# Reading an antibody interface on a Streptomyces ANTAR domain protein

The starting design is an antibody Fv that sits across a short loop and its neighbouring helices on an ANTAR domain-containing protein from Streptomyces.

Target sequence: MAEVVELRATNQQLGRAMASRAVIDQARGMVMALALCSSENAWDLLVGVSQHCNIKLRDVAAALVATTKGRTLPEPIRRELRRALRRFHAADRR

Starting design: VH: QITLKESGPTLVKPTQTLTLTCTFSGFSDDPLDVADSWIRQPPGKALEWLALIALRVIVFNNPSLKSRLTVTKDTSKNQVVLTMTNMDPVDTATYYCARADSSTKRTYWGQGTLVTVSS VL: DIQMTQSPSSLSTSVGDRVTITCRASQGIDNYLAWYQQKPGKAPKLLIYEASTLQSGVASRFSGSGSGTDFTFTISSLQPEDVATYFCQQNDDAPLTFGQGTKLEIK

Co-folded model of the target and the binder:
């Protein structure tokens, strides 16, 4: 009884972890296309946005992916992503 | 003044490729503010979403039509272009472009253009 | 794909009457549902988004409610200029899908 309940809880945690990686990877791909940057640069941009907004990386990623469904990008995330892209392009021109 | 205008042919023969252009005026050019869609409506029938382009470069096509659709955006001309290959009479519809603008929280539609596919 | 089913398909009623149109999603869509008005020969006009939020500039006689799978659109007192086709649209998951529409007429 207790072992089965514990295994189901572990499976739920793994399922959430895999779903989070999927949406984050989708958002990385979107940022790579938007900024014409490497996967590592896209990761750094997303982490920076997450830190500046104080919003979990998964939630930043989910908001970006939701734009492909016609949903709006929340103002804090939109503002910080805009700033991150401007900094990236400015550094690229140097 | 905010406007969207669809332009392109109104008559296309079966198997030909349709190219429609949507021209935007009066909008912000910030790519994070807008998502653009193409939608069609066959005469007397429901609207069908064809494609969306977000962040000026991220395209998502309706899976049922995915191999036939190409959407591109030219920000220097304020244009979004739909290309649809292998047209068939069942594709006869009014084609609309639309823009969701996050800064105004409004969705704007063009007037639509009727495209007839026949021999 | 998420199918959207509207009811009724058409409706004929009098000026001043309350109009109710329903929309059912084939799976839960949270509150990611919009209501559009379309007059003959014209582009659709967004009235309500996120199930119940009235678009700016839209008359207050229009309202929406619901979440999950069952949604309702209401015109509290029908006006002559409200003759149109009304349809719902979900934006919870791609492809974005529309209801088949409800044609509203005045007796």
């Amino acid at each position: 009884m207790a072992e089965v309940v514990e295994l189901r809880a572990t499976n739920q945690q793994l399922g959430r972890a895999m779903a989070s990686r999927a949406v984050i990877d989708q958002a990385r791909g979107m940022v790579m296309a938007l900024a014409l940057c490497s996967s590592e640069n896209a990761w750094d941009l997303l982490v920076g946005v997450s830190q500046h907004c104080n919003i979990k990386l998964r939630d930043v990623a989910a908001a970006l992916v939701a734009t492909t469904k016609g949903r709006t990008l929340p103002e804090p995330i939109r503002r910080e992503l805009r700033r991150a892209l401007r900094r990236f392009h400015a550094a690229d021109r140097r | 003044q905010i406007t969207l205008k669809e332009s392109g042919p109104t008559l296309v023969k079966p198997t030909q490729t349709l190219t429609l252009t949507c021209t935007f005026s009066g909008f912000s050019d910030d790519p994070l503010d807008v998502a653009d869609s193409w939608i069609r409506q066959p005469p007397g029938k429901a609207l069908e979403w064809l494609a969306l382009i977000a962040l000026r470069v991220i395209v998502f096509n309706n899976p049922s039509l995915k191999s036939r659709l190409t959407v591109t955006k030219d920000t220097s001309k304020n244009q979004v272009v739909l290309t649809m290959t292998n047209m068939d009479p069942v594709d006869t519809a009014t084609y609309y472009c639309a823009r969701a603008d996050s800064s105004t929280k409004r969705t704007y539609w063009g007037q639509g253009t009727l495209v007839t596919v026949s021999s | 794909d998420i199918q959207m089913t509207q009811s009724p398909s058409s409706l004929s009623t009098s000026v001043g009457d309350r109009v109710t149109i329903t929309c059912r999603a084939s799976q839960g869509i949270d509150n990611y549902l919009a209501w559009y008005q379309q007059k003959p020969g014209k582009a659709p006009k967004l009235l309500i988004y996120e199930a119940s939020t009235l678009q700016s500039g839209v008359a207050s006689r229009f309202s929406g409610s619901g979440s999950g799978t069952d949604f309702t659109f209401t015109i509290s007192s029908l006006q002559p200029e409200d003759v149109a086709t009304y349809f719902c649209q979900q934006n919870d998951d791609a492809p974005l899908t529309f209801g088949q529409g409800t044609k509203l007429e005045i007796k």

Numbering runs sequentially along each chain, without an antibody scheme. Binder residues are labelled heavy or light, and all others belong to the target.

The heavy chain covers the helices. CDR-H1 lays a leucine against Leu81 and Leu85 and offers aspartates to Arg78 and Arg82, while CDR-H2 rests on Met30, Ala33, Leu34, Thr67 and Thr68. At the loop, CDR-H3 meets Thr72, and the light chain holds Arg71 and nearby Lys69. All structures and binding effects here are computed predictions, not measurements.

## The Arg71 loop and its flanking helices

The first step is light p.Tyr32Gln, in CDR-L1, where the tyrosine lies against Arg71. Predicted affinity is compromised, so the starting design remains the parent sequence, the best so far and the base for the next mutation. The variant cannot be placed reliably on the target. Glutamine may lack the broad, flat face that an aromatic ring offers an arginine.

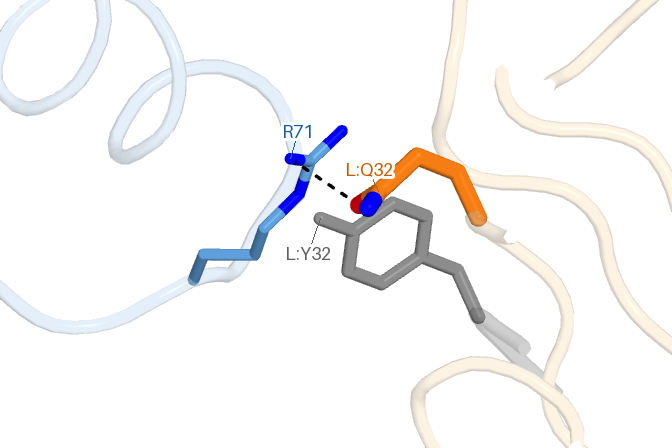
Light p.Tyr32Gln beside target Arg71, with the old side chain in gray, the new one in orange and the target in blue. Only one of the repeated predictions is pictured each time, with dashes for its possible hydrogen bonds; the text goes by what most predictions agree on, which may be fewer bonds.

Heavy p.Leu55Val shortens a CDR-H2 side chain that touches Leu34. With this variant, binding is expected to stay about level, and the parent sequence is kept. Valine reaches both Met30 and Leu34, suggesting that either aliphatic residue can cover this greasy patch.

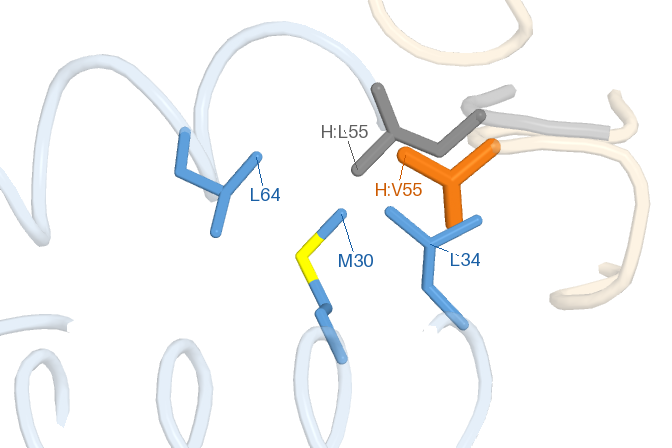
Heavy p.Leu55Val with target Met30, Leu34 and Leu64.

Heavy p.Ala35Asn replaces a CDR-H1 alanine that only grazes Thr67. When it is modelled, the complex is stabilized, and the variant becomes the parent sequence. The asparagine hydrogen-bonds to the backbone of Thr67 and Arg71, while heavy Leu52 gains contact with Gly70 and heavy Leu55 with Thr67. The likely benefit is a small amide satisfying main-chain groups that a methyl cannot.

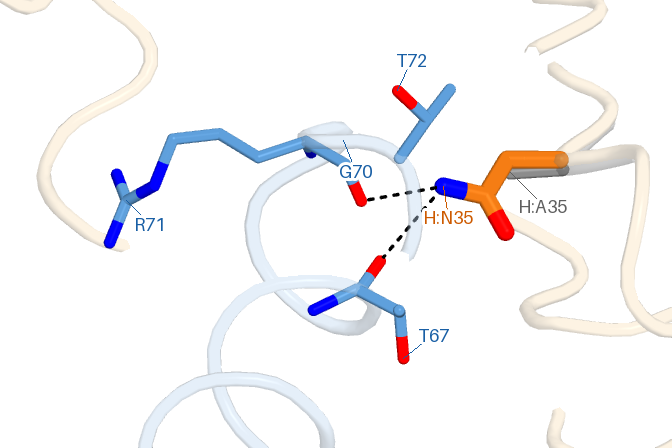
Heavy p.Ala35Asn with target Thr67, Gly70, Arg71 and Thr72.

Heavy p.Asp30Tyr/light p.Tyr32Asp changes two arginine partners: the CDR-H1 aspartate leans on Arg82 and forms a salt bridge with it, and the tyrosine lies against Arg71. With both mutations present, the binder's hold is predicted to loosen greatly, and neither is kept. No trustworthy pose emerges. Losing the light-chain ring probably hurts again, but the share due to each mutation is unknown.

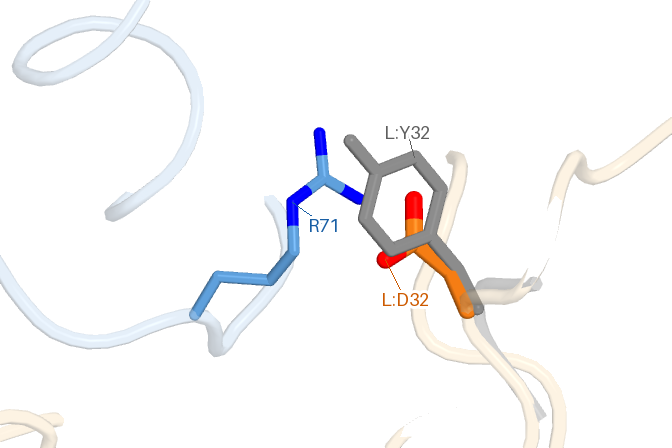
Light p.Tyr32Asp near target Arg71, with the variant laid onto the earlier design's pose.

In heavy p.Asn35Glu/p.Ser102Gln, the outgoing asparagine bonds to the backbone of Thr67 and Arg71, and the CDR-H3 serine touches Thr72 and hydrogen-bonds to Arg78. Computed affinity falls, and the parent sequence stands. The binder sits differently, with heavy Glu35 pairing with Arg82, and heavy Gln102 resting on His89 and bonding to it through its own backbone. A carboxylate cannot donate hydrogen bonds as an amide does, which may disfavour the original seat.

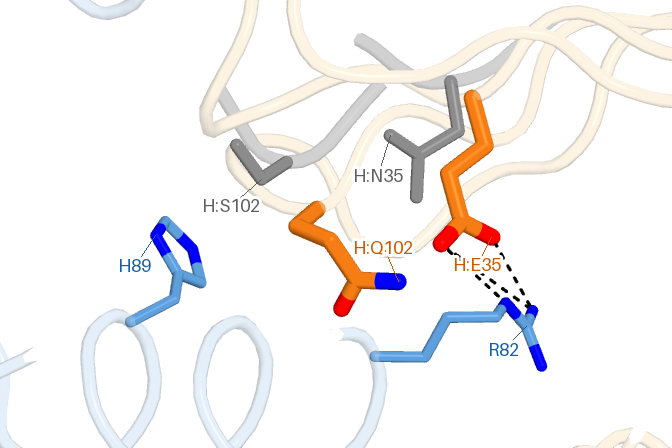
Heavy p.Asn35Glu/p.Ser102Gln with target Arg82 and His89, the old binder laid onto the new pose.

Light p.Asn91Phe alters a CDR-L3 residue whose backbone hydrogen-bonds to Arg71. Binding is expected to decrease relative to the parent sequence, so asparagine stays. Phenylalanine keeps the bond and presses against Arg71, and light Asp92 adds a backbone hydrogen bond and a salt bridge to the same arginine. These contacts do not explain the loss.

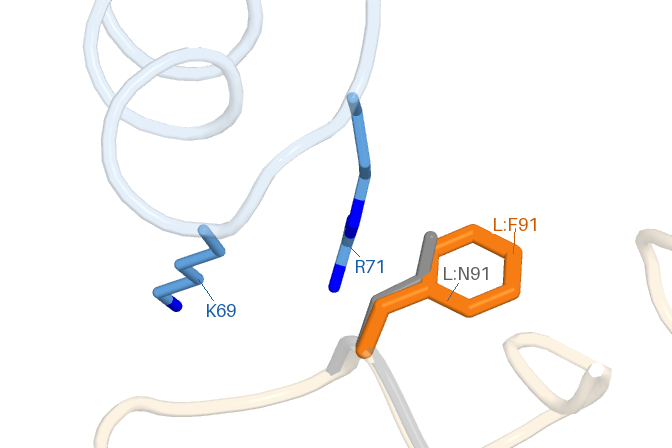
Light p.Asn91Phe with target Lys69 and Arg71, the old binder laid onto the new pose.

## Around Arg78, Lys69 and Thr68

Heavy p.Asp33Ala/p.Arg56Gly removes a CDR-H1 aspartate that forms salt bridges with Arg78 and Arg82, along with a CDR-H2 arginine that has no consistent partner on the target. The modelled complex is stabilized, and both mutations enter the parent sequence. Heavy Ala33 rests against Arg78, heavy Asp30 now pairs with that arginine too, and heavy Gly56 makes no lasting contact. Gly70 trades heavy Leu52 for heavy Asn35, and heavy Val57 leaves target Ala33.

One carboxylate may be enough for the two arginines. Removing a positive charge near a basic surface, or letting CDR-H2 bend at a glycine, could also help, and this step cannot separate these effects.

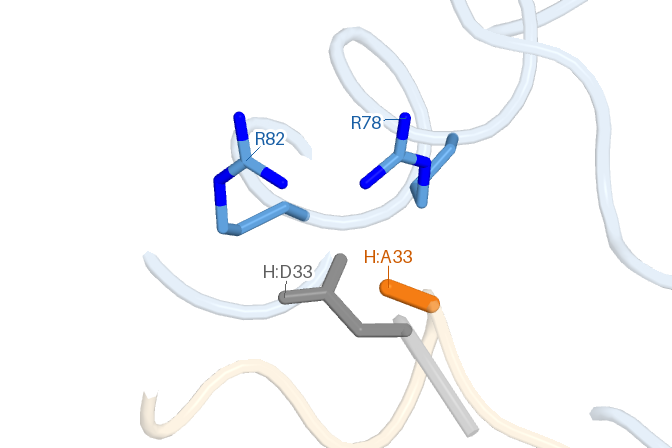
Heavy p.Asp33Ala with target Arg78 and Arg82.

Light p.Asp93Glu lengthens the CDR-L3 acid that forms a salt bridge with Lys69. With glutamate present, the predicted grip is about the same, and the parent sequence is retained. The longer side chain only brushes Lys69, so the bridge may contribute little.

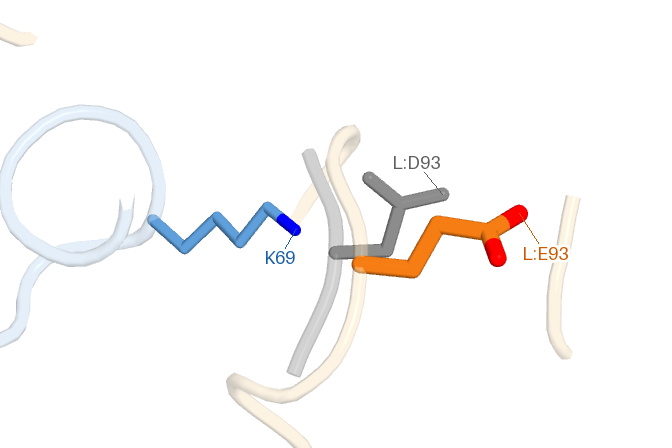
Light p.Asp93Glu with target Lys69.

Heavy p.Phe60Val/light p.Asn31Lys changes a CDR-H2 phenylalanine that scarcely reaches Thr68 and a CDR-L1 asparagine with no regular target contact. Predicted affinity improves, and the pair is carried forward. Heavy Val60 settles against Thr68 and light Asn91 regains its packing on Arg71, while light Lys31 finds no stable partner. A compact branched residue plausibly fits the threonine better, although an indirect effect of the lysine cannot be excluded.

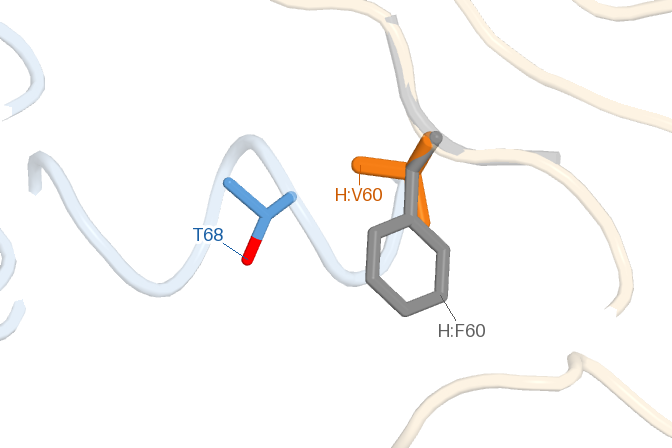
Heavy p.Phe60Val with target Thr68.

Light p.Leu96Trp enlarges the CDR-L3 residue lying against Lys69. Binding is expected to weaken, and the mutation is dropped. Tryptophan contacts Lys69 and Gly70 and bonds to the Lys69 backbone, but light Asn91 loses its packing on Arg71 and light Asp93 its salt bridge. The indole seems to make room at its neighbours' expense.

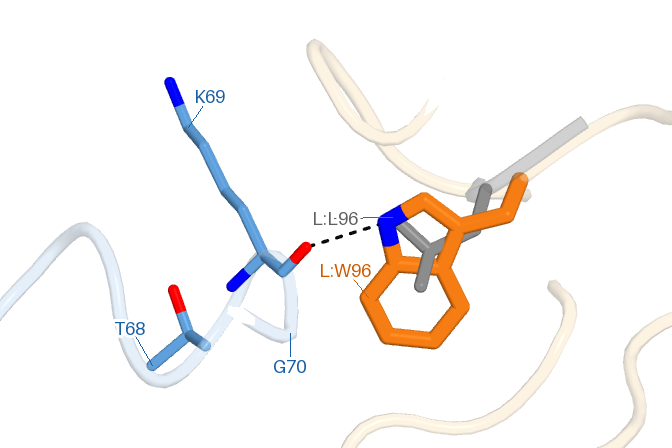
Light p.Leu96Trp with target Thr68, Lys69 and Gly70.

## CDR-H3 and the residues around Gly70

The next step is heavy p.Ser102Asn/light p.Leu96Asp. The serine now touches Thr72 and hydrogen-bonds to Arg78 and the Leu73 backbone, and the leucine lies against Lys69. When the pair is modelled, the complex is essentially unaffected, and the parent sequence stays. Heavy Asn102 bonds to Thr72 and Arg78 and packs against both and Leu73, whereas light Asp96 only skims Lys69 and Gly70. Both mutations may be neutral, or a gain may offset a loss.

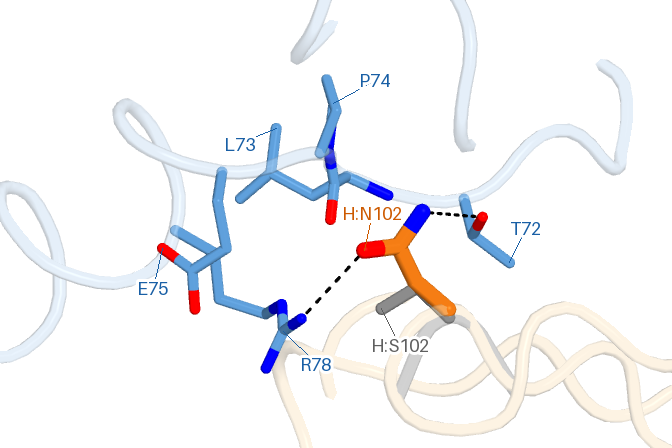
Heavy p.Ser102Asn with target Thr72, Leu73, Pro74, Glu75 and Arg78.

Heavy p.Ser102Glu changes only that serine, with its contacts to Thr72, Leu73 and Arg78. The binder's hold is predicted to remain much as it was, and serine is kept. Glutamate bonds to Thr72 and lies along Thr72, Leu73 and Pro74. This position appears to accept several polar side chains, each finding its own contacts.

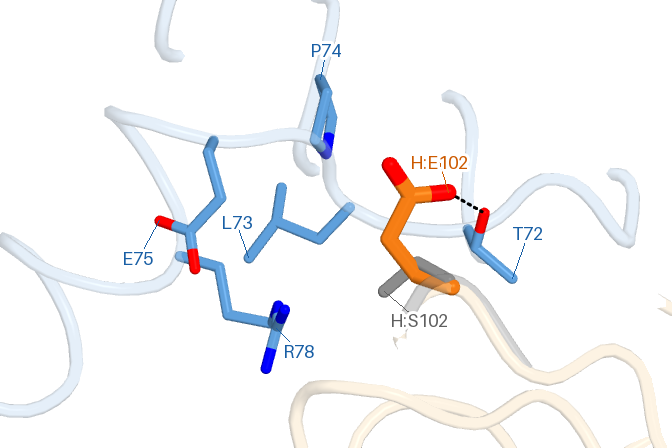
Heavy p.Ser102Glu with target Thr72, Leu73, Pro74, Glu75 and Arg78.

Heavy p.Asn35Trp/light p.Leu96Trp replaces the asparagine that touches Gly70 and bonds to the Thr67 and Arg71 backbone, together with the leucine on Lys69. Predicted affinity is severely compromised, and the pair is discarded. Heavy Trp35 spreads over Thr67, Gly70, Arg71 and Thr72 but keeps only the bond to Thr67, and light Trp96 rests on Lys69.

Elsewhere, heavy Val57 regains target Ala33 and light Asp92 pairs with Arg71. However, heavy Ser102 and light Asn91 lose their packing on the loop, and light Asp93 loses its bridge. Two indoles probably crowd this short turn, since the predicted loss exceeds that of the light-chain tryptophan alone.

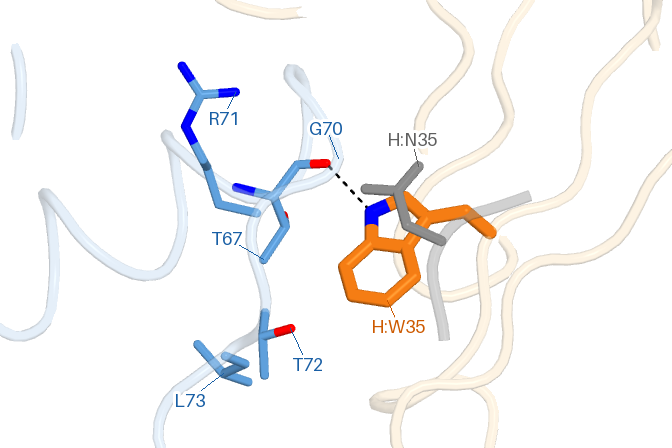
Heavy p.Asn35Trp with target Thr67, Gly70, Arg71, Thr72 and Leu73.

Light p.Asn91Tyr replaces the asparagine that now both packs against Arg71 and bonds to it through the main chain. Binding is expected to decrease, leaving the parent sequence unchanged. Tyrosine preserves both interactions, and light Asp92 gains a salt bridge with Arg71. As with phenylalanine, the contacts give no explanation, though a ring might fit poorly among the binder's own loops.

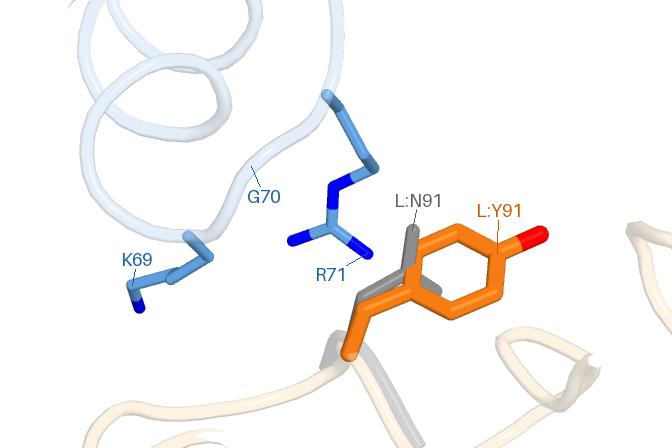
Light p.Asn91Tyr with target Lys69, Gly70 and Arg71.

Heavy p.Leu52Asn/light p.Asn91Val changes the CDR-H2 leucine on Thr68 and that same partner of Arg71. In the model the complex is destabilized, so neither mutation is retained. Heavy Asn52 makes only glancing contact from Thr67 to Gly70, while light Val91 keeps both interactions with Arg71. Lys69 gains a bond from the light Asp92 backbone and loses its bridge to light Asp93. Poorer packing on Thr68 is a plausible cause, but the valine may share the cost.

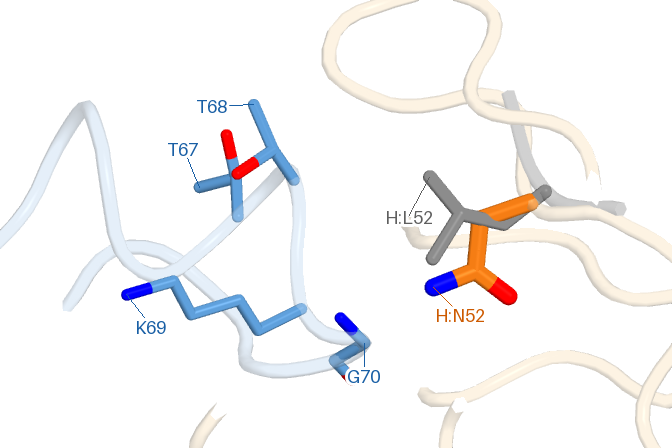
Heavy p.Leu52Asn with target Thr67, Thr68, Lys69 and Gly70.

Heavy p.Ser103Glu/light p.Asp93Glu replaces a CDR-H3 serine just within reach of Arg78 and the aspartate paired with Lys69. With both in place, the computed hold stays roughly steady, and the parent sequence stands. Heavy Glu103 forms a salt bridge with Arg78, while light Glu93 hardly meets Lys69. Since the light mutation was about neutral alone, the new bridge seems to add little, perhaps because water competes for these charges.

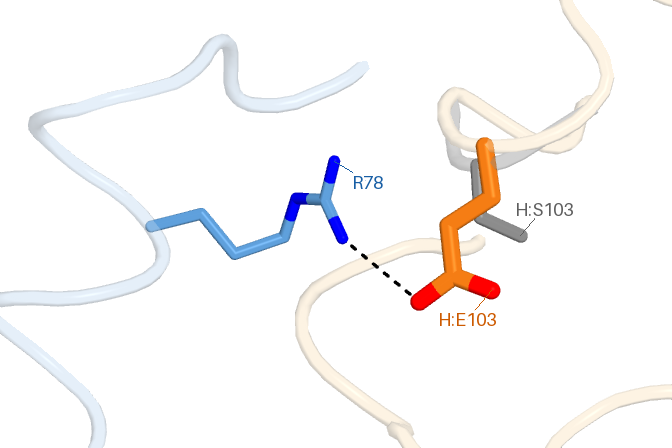
Heavy p.Ser103Glu with target Arg78.

## CDR-H2 and the Leu34 patch

Heavy p.Asn35His/p.Leu55Phe alters the asparagine that engages Thr67, Gly70 and Arg71, and the leucine now nestled among Leu34, Thr67 and Leu73. Predicted affinity drops, and the pair is set aside. Heavy His35 touches Gly70 and bonds to its backbone in place of the earlier partners, while heavy Phe55 extends its reach to Met30 and Leu64. Light Asn91 trades packing on Arg71 for a bond to the Gly70 backbone, and the light Asp92 backbone bonds to Arg71. Losing the asparagine's bonds would fit the other replacements of that residue, though the bulkier phenylalanine could also be responsible.

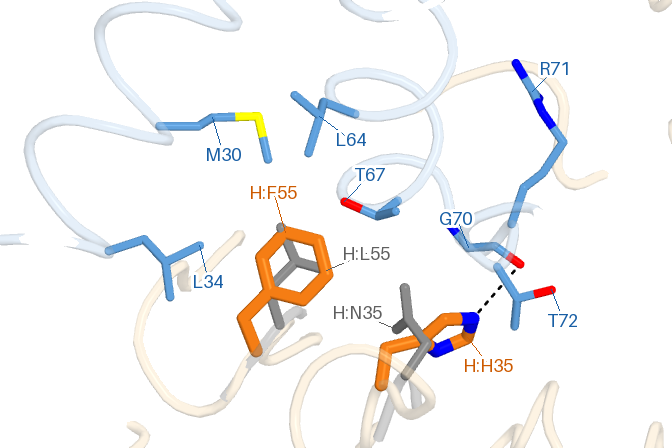
Heavy p.Asn35His/p.Leu55Phe with target Met30, Leu34, Leu64, Thr67, Gly70, Arg71 and Thr72.

Heavy p.Val57Trp enlarges a CDR-H2 valine that now rests on Leu34. Binding is expected to decline relative to the parent sequence, so valine stays. Tryptophan covers target Ala33, Leu34 and Leu36. That wider footprint does not account for the result, although the ring may be awkward to accommodate.

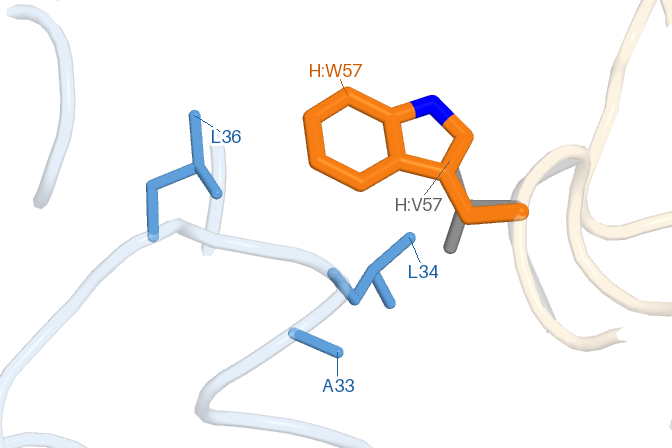
Heavy p.Val57Trp with target Ala33, Leu34 and Leu36.

## The whole interface

The best design of the series carries heavy p.Asp33Ala/p.Ala35Asn/p.Arg56Gly/p.Phe60Val and light p.Asn31Lys. Its predicted binding is far better than that of the starting design, and its interface is modelled with confidence.

Final design: VH: QITLKESGPTLVKPTQTLTLTCTFSGFSDDPLAVNDSWIRQPPGKALEWLALIALGVIVVNNPSLKSRLTVTKDTSKNQVVLTMTNMDPVDTATYYCARADSSTKRTYWGQGTLVTVSS VL: DIQMTQSPSSLSTSVGDRVTITCRASQGIDKYLAWYQQKPGKAPKLLIYEASTLQSGVASRFSGSGSGTDFTFTISSLQPEDVATYFCQQNDDAPLTFGQGTKLEIK

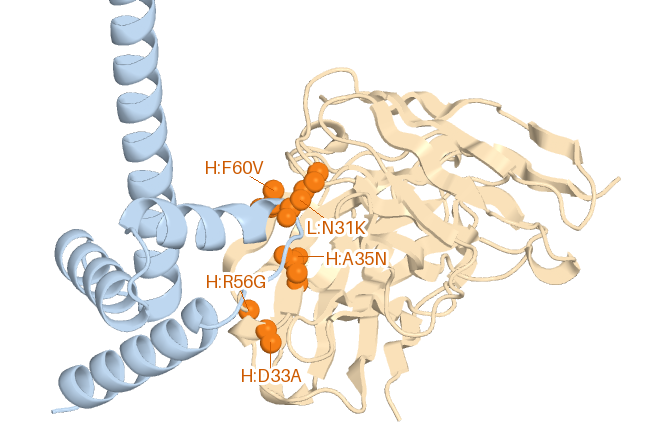
The whole final complex, with the target in pale blue, the binder in pale orange and the side chains that differ from the start as orange spheres.

The predictions favour a binder that meets the backbone of Thr67 and Arg71 with a small amide. Heavy Asn35 does this, and it is the only gain traced to a single mutation. Around the Arg71 side chain they favour an aromatic face at light 32 and asparagine at light 91, with leucine preferred to tryptophan at light 96 beside Lys69.

On the helices, the favoured design uses modest aliphatic side chains: heavy Leu32 on Leu81 and Leu85, heavy Leu52, Ala54 and Val60 on Thr67 and Thr68, and heavy Leu55, Val57 and Ile58 over Leu34 and Met30. Heavy Asp30 serves both Arg78 and Arg82, with alanine sufficient at heavy 33. Some of these positions were never varied and others changed only in pairs, so their individual roles are less certain. Heavy 102 and 103 and light 93 tolerate some polar substitutions without a predicted gain.

The predictions argue against removing the ring of light Tyr32, replacing heavy Asn35, or placing large aromatics at light 91, light 96 or heavy 57. On this surface, a bigger side chain often touches more of the target while lowering predicted affinity.